Side-chain changes in a minibinder against an Alr4036 family FMN-binding protein

The target is the pyridoxamine 5'-phosphate oxidase Alr4036 family FMN-binding domain-containing protein from sordariomyceta.

Target sequence: MRSKDNAEDNGWSWSREVTAHFGNLSSVMRGSFRNPPPGTPVTDPATPVGPGLGLGQTVDDLDDPVARANFRVVVIVPTEVDQADLSDPKRARRWLYVYRGGASHKPKPALPGGEVIGEWEKVEVWP

Starting binder sequence: MKVIIDISDGDQLWRVKAEVDEDALGYRYSIVVLLPDGSRAEIFPDGSAQIAPDPDEATLRRR

Every structure and every verdict on binding here comes from a computed prediction, not a measurement.

The first variant, V16F/L34E/P36T, is predicted to be severely damaging. Originally, binder strand residues V16 and L34 and loop residue P36 cover a nonpolar target surface including V75, V77, P78, V81, Y97 and W120. Polar replacements may suit it poorly, but the variant cannot be placed reliably, and no single change can be blamed.

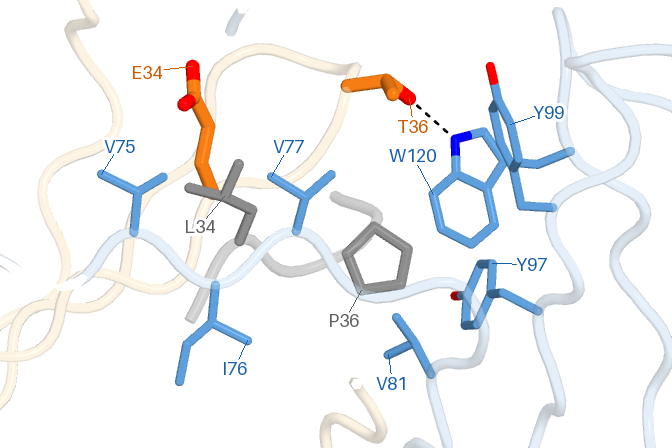
L34E and P36T near target V75, V81 and W120, with old side chains gray, new ones orange and target residues blue. The close-ups each come from a single predicted structure, whose polar contacts are dashed; a bond that most other predictions lack is treated as absent in the text.

L13A/K17R/S30V comes out ahead in the prediction and becomes the working design. All three strand positions keep their backbone hydrogen bonds. A13 gives up packing against target L86, R17 preserves the salt bridge to target E80, and V30 reaches target L25 as well as F71. Valine's added nonpolar contact may help, though its effect is not isolated.

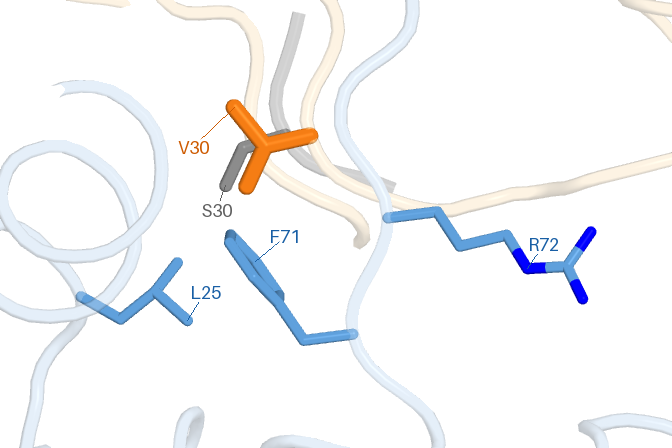
S30V with target L25, F71 and R72.

D11R/W14F/L34P falls far behind in the prediction. In its loop, R11 trades packing for an added backbone bond to target S87, while F14 still meets target V81 and Q83. Proline has no amide hydrogen, so position 34 loses its backbone bond to target I76, a plausible cause.

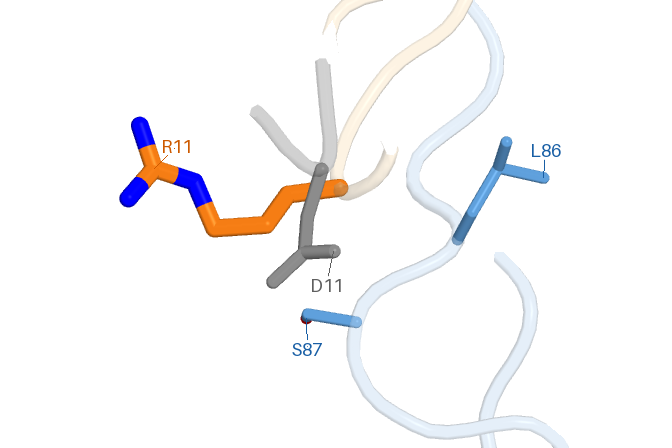
D11R beside target L86 and S87.

G26R is predicted to be neutral and is not kept. Neither glycine nor arginine makes lasting contact with the target from this loop.

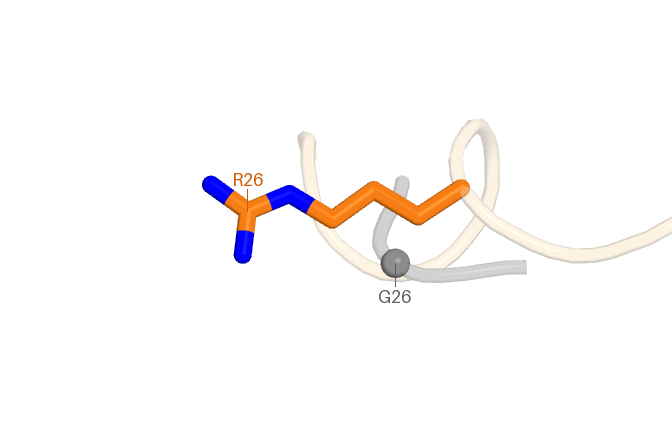
G26R, with no target residue near enough to draw.

L34P alone is predicted to be highly damaging. Proline still lies against target V75 and V77, but the bond to target I76 disappears, suggesting that packing cannot replace strand pairing. This change could account for the D11R/W14F/L34P result by itself.

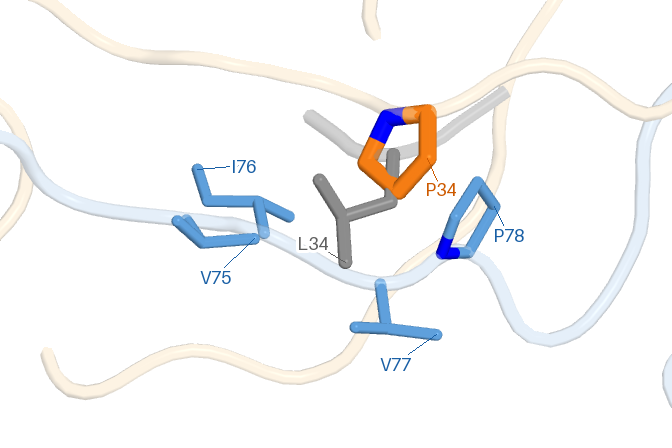
L34P with target V75, I76, V77 and P78.

The prediction puts P36K far behind. The binder's proline nestles among target V81, Y97 and W120, whereas the lysine variant has no dependable modelled placement. A flexible, charged residue may disturb both that fit and the loop's shape.

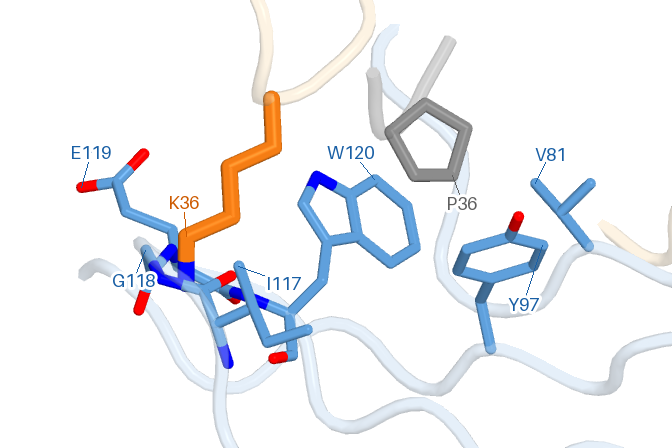
P36K laid onto the earlier pose, near target V81, Y97 and W120.

A58R is predicted to be tolerated. This helix position had no stable target contact, and arginine now reaches target A20 without apparent benefit. The working design keeps alanine.

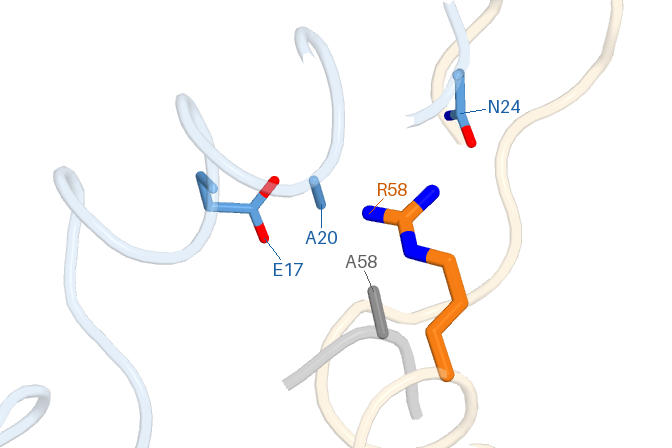
A58R near target E17, A20 and N24, with the old binder laid onto the new pose.

P36V comes out far behind in the prediction. Valine touches target V81, Y97 and W120 just as proline does, so these contacts do not explain the loss. Since lysine also fares badly, proline's ring and its restraint on the loop may matter beyond simple hydrophobicity.

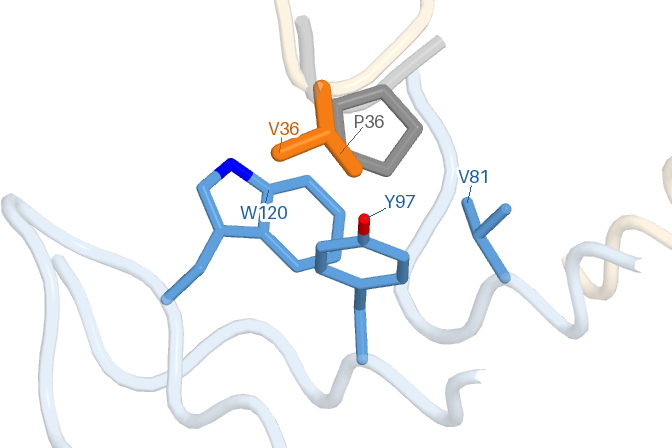
P36V among target V81, Y97 and W120.

V32I/E42N/P53S comes out level in the prediction and is set aside. Among these strand positions, I32 keeps valine's packing and its backbone bonds to target V74 and I76. N42 lets go of target H21 and N24, S53 leaves that same N24, and R17 loses its salt bridge. Those contacts seem dispensable, unless the changes offset one another.

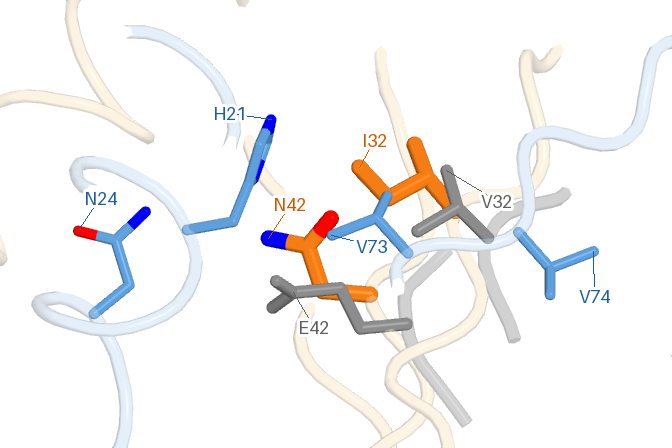
V32I and E42N with target H21, N24, V73 and V74.

A18E/Y29L/E42H is predicted to be very damaging. E18 presses a charged side chain against nonpolar target I76, L29 adds target V74, and H42 only grazes target H21. The binder shifts, and R17 loses its backbone bonds to target T79 and E80. Disturbed strand pairing is a likely cause, though the responsible change is unclear.

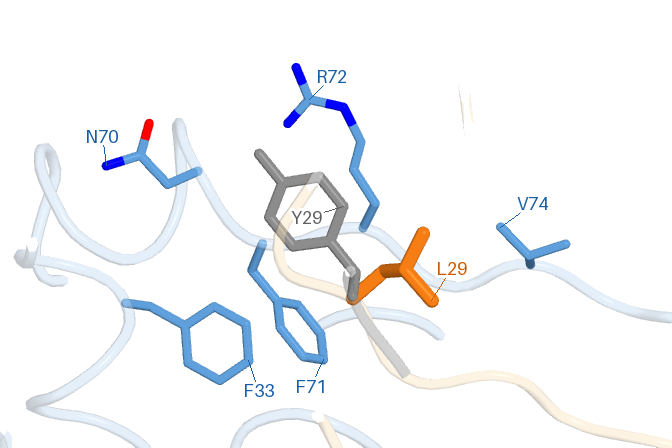
Y29L near target F33, R72 and V74.

L34M is tolerated in the prediction, but not adopted. Methionine loses leucine's contact with target V77 while keeping target V75 and the bond to target I76. Set beside L34P, this supports the importance of that backbone bond.

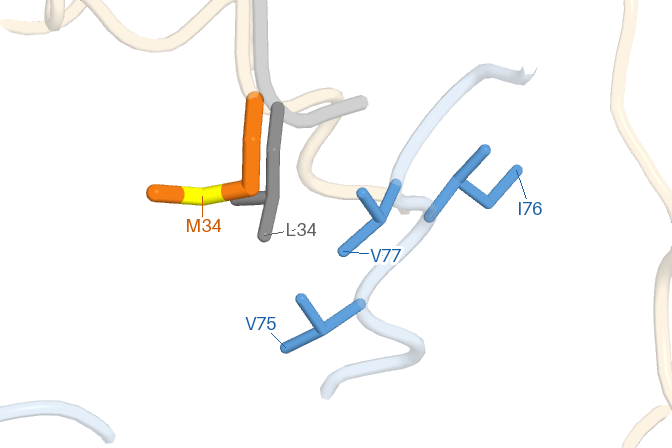
L34M with target V75, I76 and V77.

R15I/A24M/P45L lands far behind in the prediction. I15 retains the strand's backbone bond to target D82, and loop residue M24 still meets target V74. In another loop, L45 loses proline's contacts with target M29 and F33, making it the likeliest culprit, though it is never tested alone.

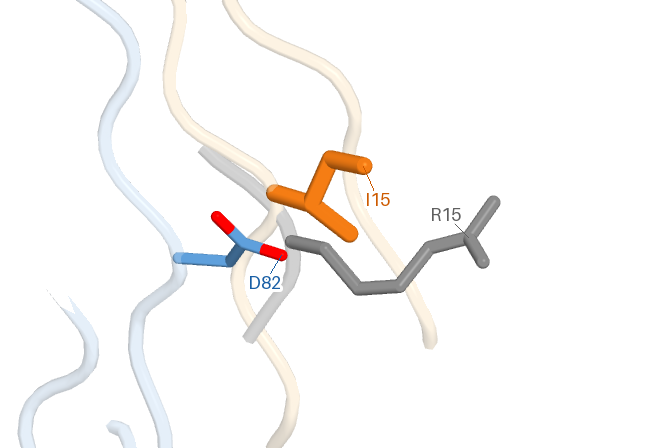
R15I beside target D82.

Y29P is predicted to be advantageous and joins the working design. Tyrosine rested against target R72, and proline touches both R72 and V74. The binder shifts, giving up some packing at V30 and V32, while D23 gains a hydrogen bond to target R72 and Y27 reaches target P37 and P38. Proline may hold this loop in a better-fitting shape, and here it removes no backbone bond to the target.

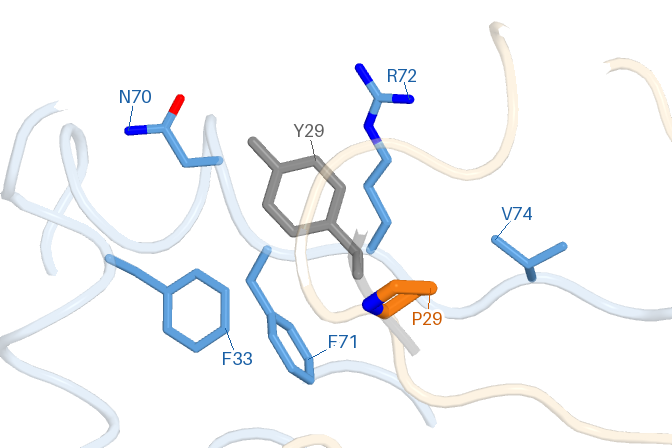
Y29P near target F33, R72 and V74.

F44N makes little predicted difference and is not retained. In the shifted pose, this strand's phenylalanine only brushes target H21, and asparagine only brushes target L25, so there is probably little packing to lose.

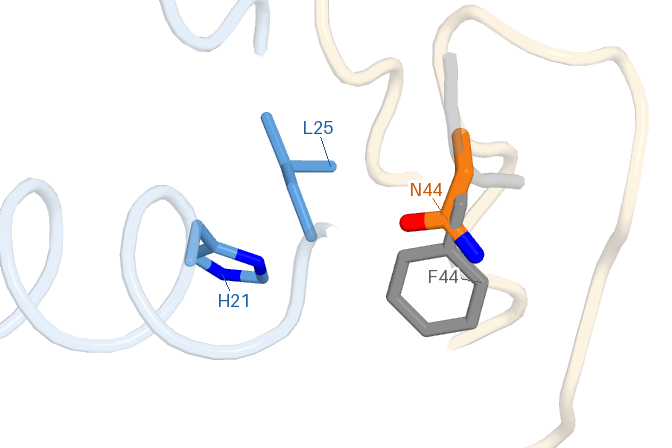
F44N with target H21 and L25.

W14Q/V16E/A24Q is predicted to be strongly damaging. W14 and V16 covered target P78, V81 and Q83, but their polar replacements make no sustained contact. Q24 loses a hydrogen bond to target R72, the binder moves, and D11 leaves target L86 and S87. Lost nonpolar packing plausibly loosens this strand, although the three effects cannot be separated.

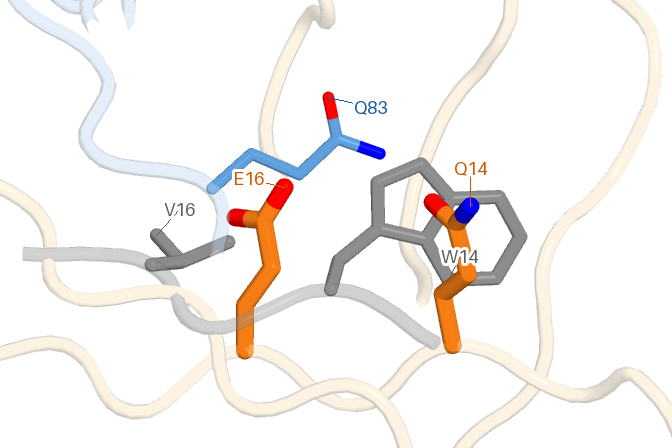
W14Q and V16E near target Q83, with the old binder laid onto the new pose.

With V30T, the prediction is about unchanged, and valine stays. Similarly branched, threonine keeps the backbone bonds to target R72 and V74 and the packing against target H21 and F71, though it loses target V73.

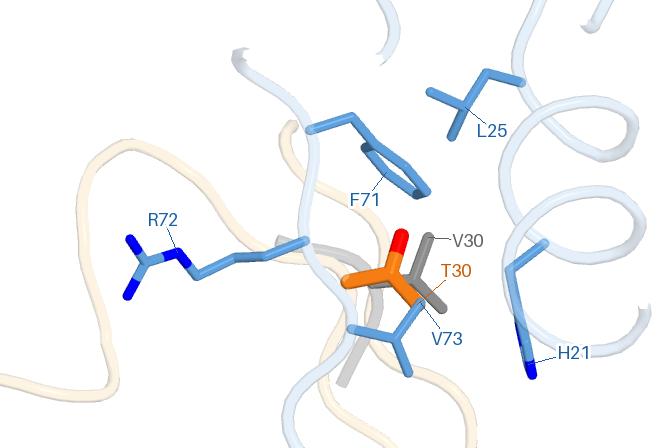
V30T with target H21, F71, R72 and V73.

L25I is predicted to be neutral and is not carried forward. Both isomers merely skim target R72 and V74 from the loop.

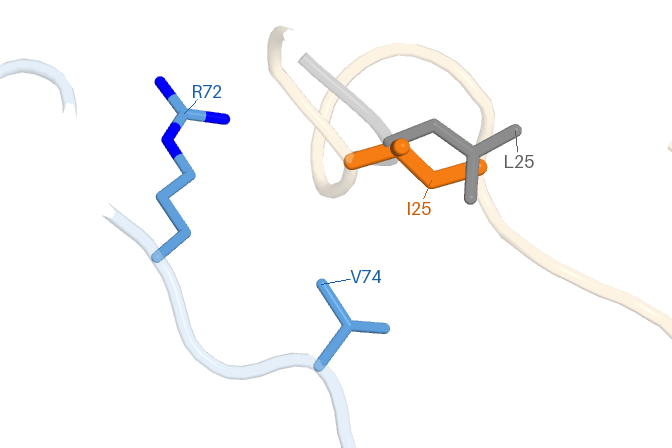
L25I near target R72 and V74.

G26R, now on the design carrying Y29P, comes out ahead in the prediction and is kept. Glycine scarcely reached target R72, whereas arginine lies against target P37. Nearby, D23 gains a salt bridge to target R72 and Y27 adds target P36. The same change was neutral earlier, so the shift that came with Y29P probably brings this position within reach.

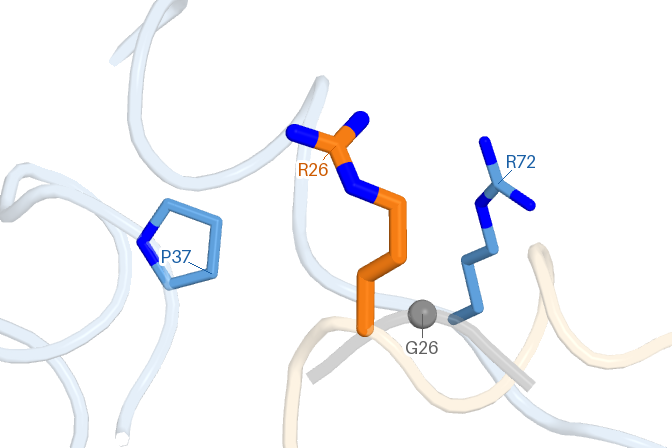
G26R with target P37 and R72.

P29R is predicted to be damaging, so proline remains. Arginine still contacts target R72 and V74, but D23 loses its salt bridge and Y27 loses its hold on target F33 and N35. This fits the idea that proline organizes its neighbours. A positive charge beside target R72 may also hurt.

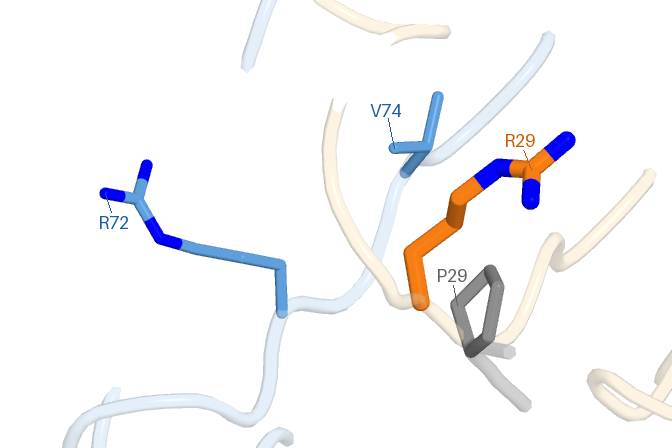
P29R beside target R72 and V74.

The best design carries L13A/K17R/G26R/Y29P/S30V. It comes out far ahead of the start in the prediction, with a confidently modelled interface.

Final binder sequence: MKVIIDISDGDQAWRVRAEVDEDALRYRPVIVVLLPDGSRAEIFPDGSAQIAPDPDEATLRRR

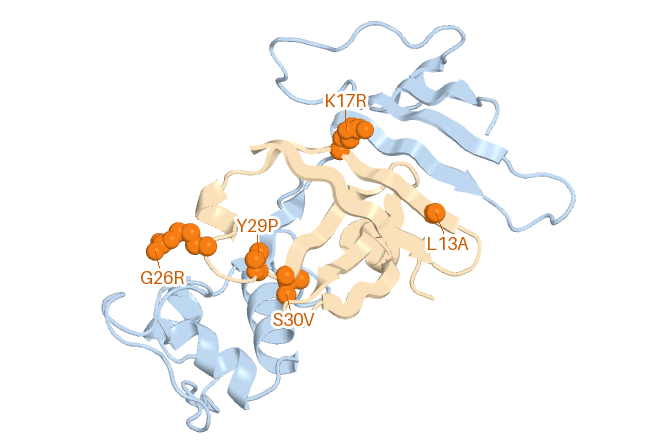
The final complex, with the target pale blue, the binder pale orange and changed side chains as orange spheres.

Against this target, the predictions favor a binder built on strand pairing. Binder positions 11, 13, 15 and 17 bond to the target backbone between T79 and L86, and positions 30, 32 and 34 bond to target R72, V74 and I76. The favored side chains are mostly nonpolar: valine or threonine at binder position 30, valine or probably isoleucine at 32, and leucine or methionine at 34. Binder W14, V16 and P45 also appear worth keeping, although that evidence comes from combined changes.

In the binder's loops, the predictions favor proline at 36, against target V81, Y97 and W120, and proline at 29, against target R72 and V74. With P29 present, they favor arginine at 26, alongside D23 pairing with target R72 and Y27 lying on the target's P36 to P38 stretch. They argue against replacing either of those binder prolines, against proline at 34, where the backbone donates a hydrogen bond, and more tentatively against polar or charged residues at binder positions 14, 16 and 18.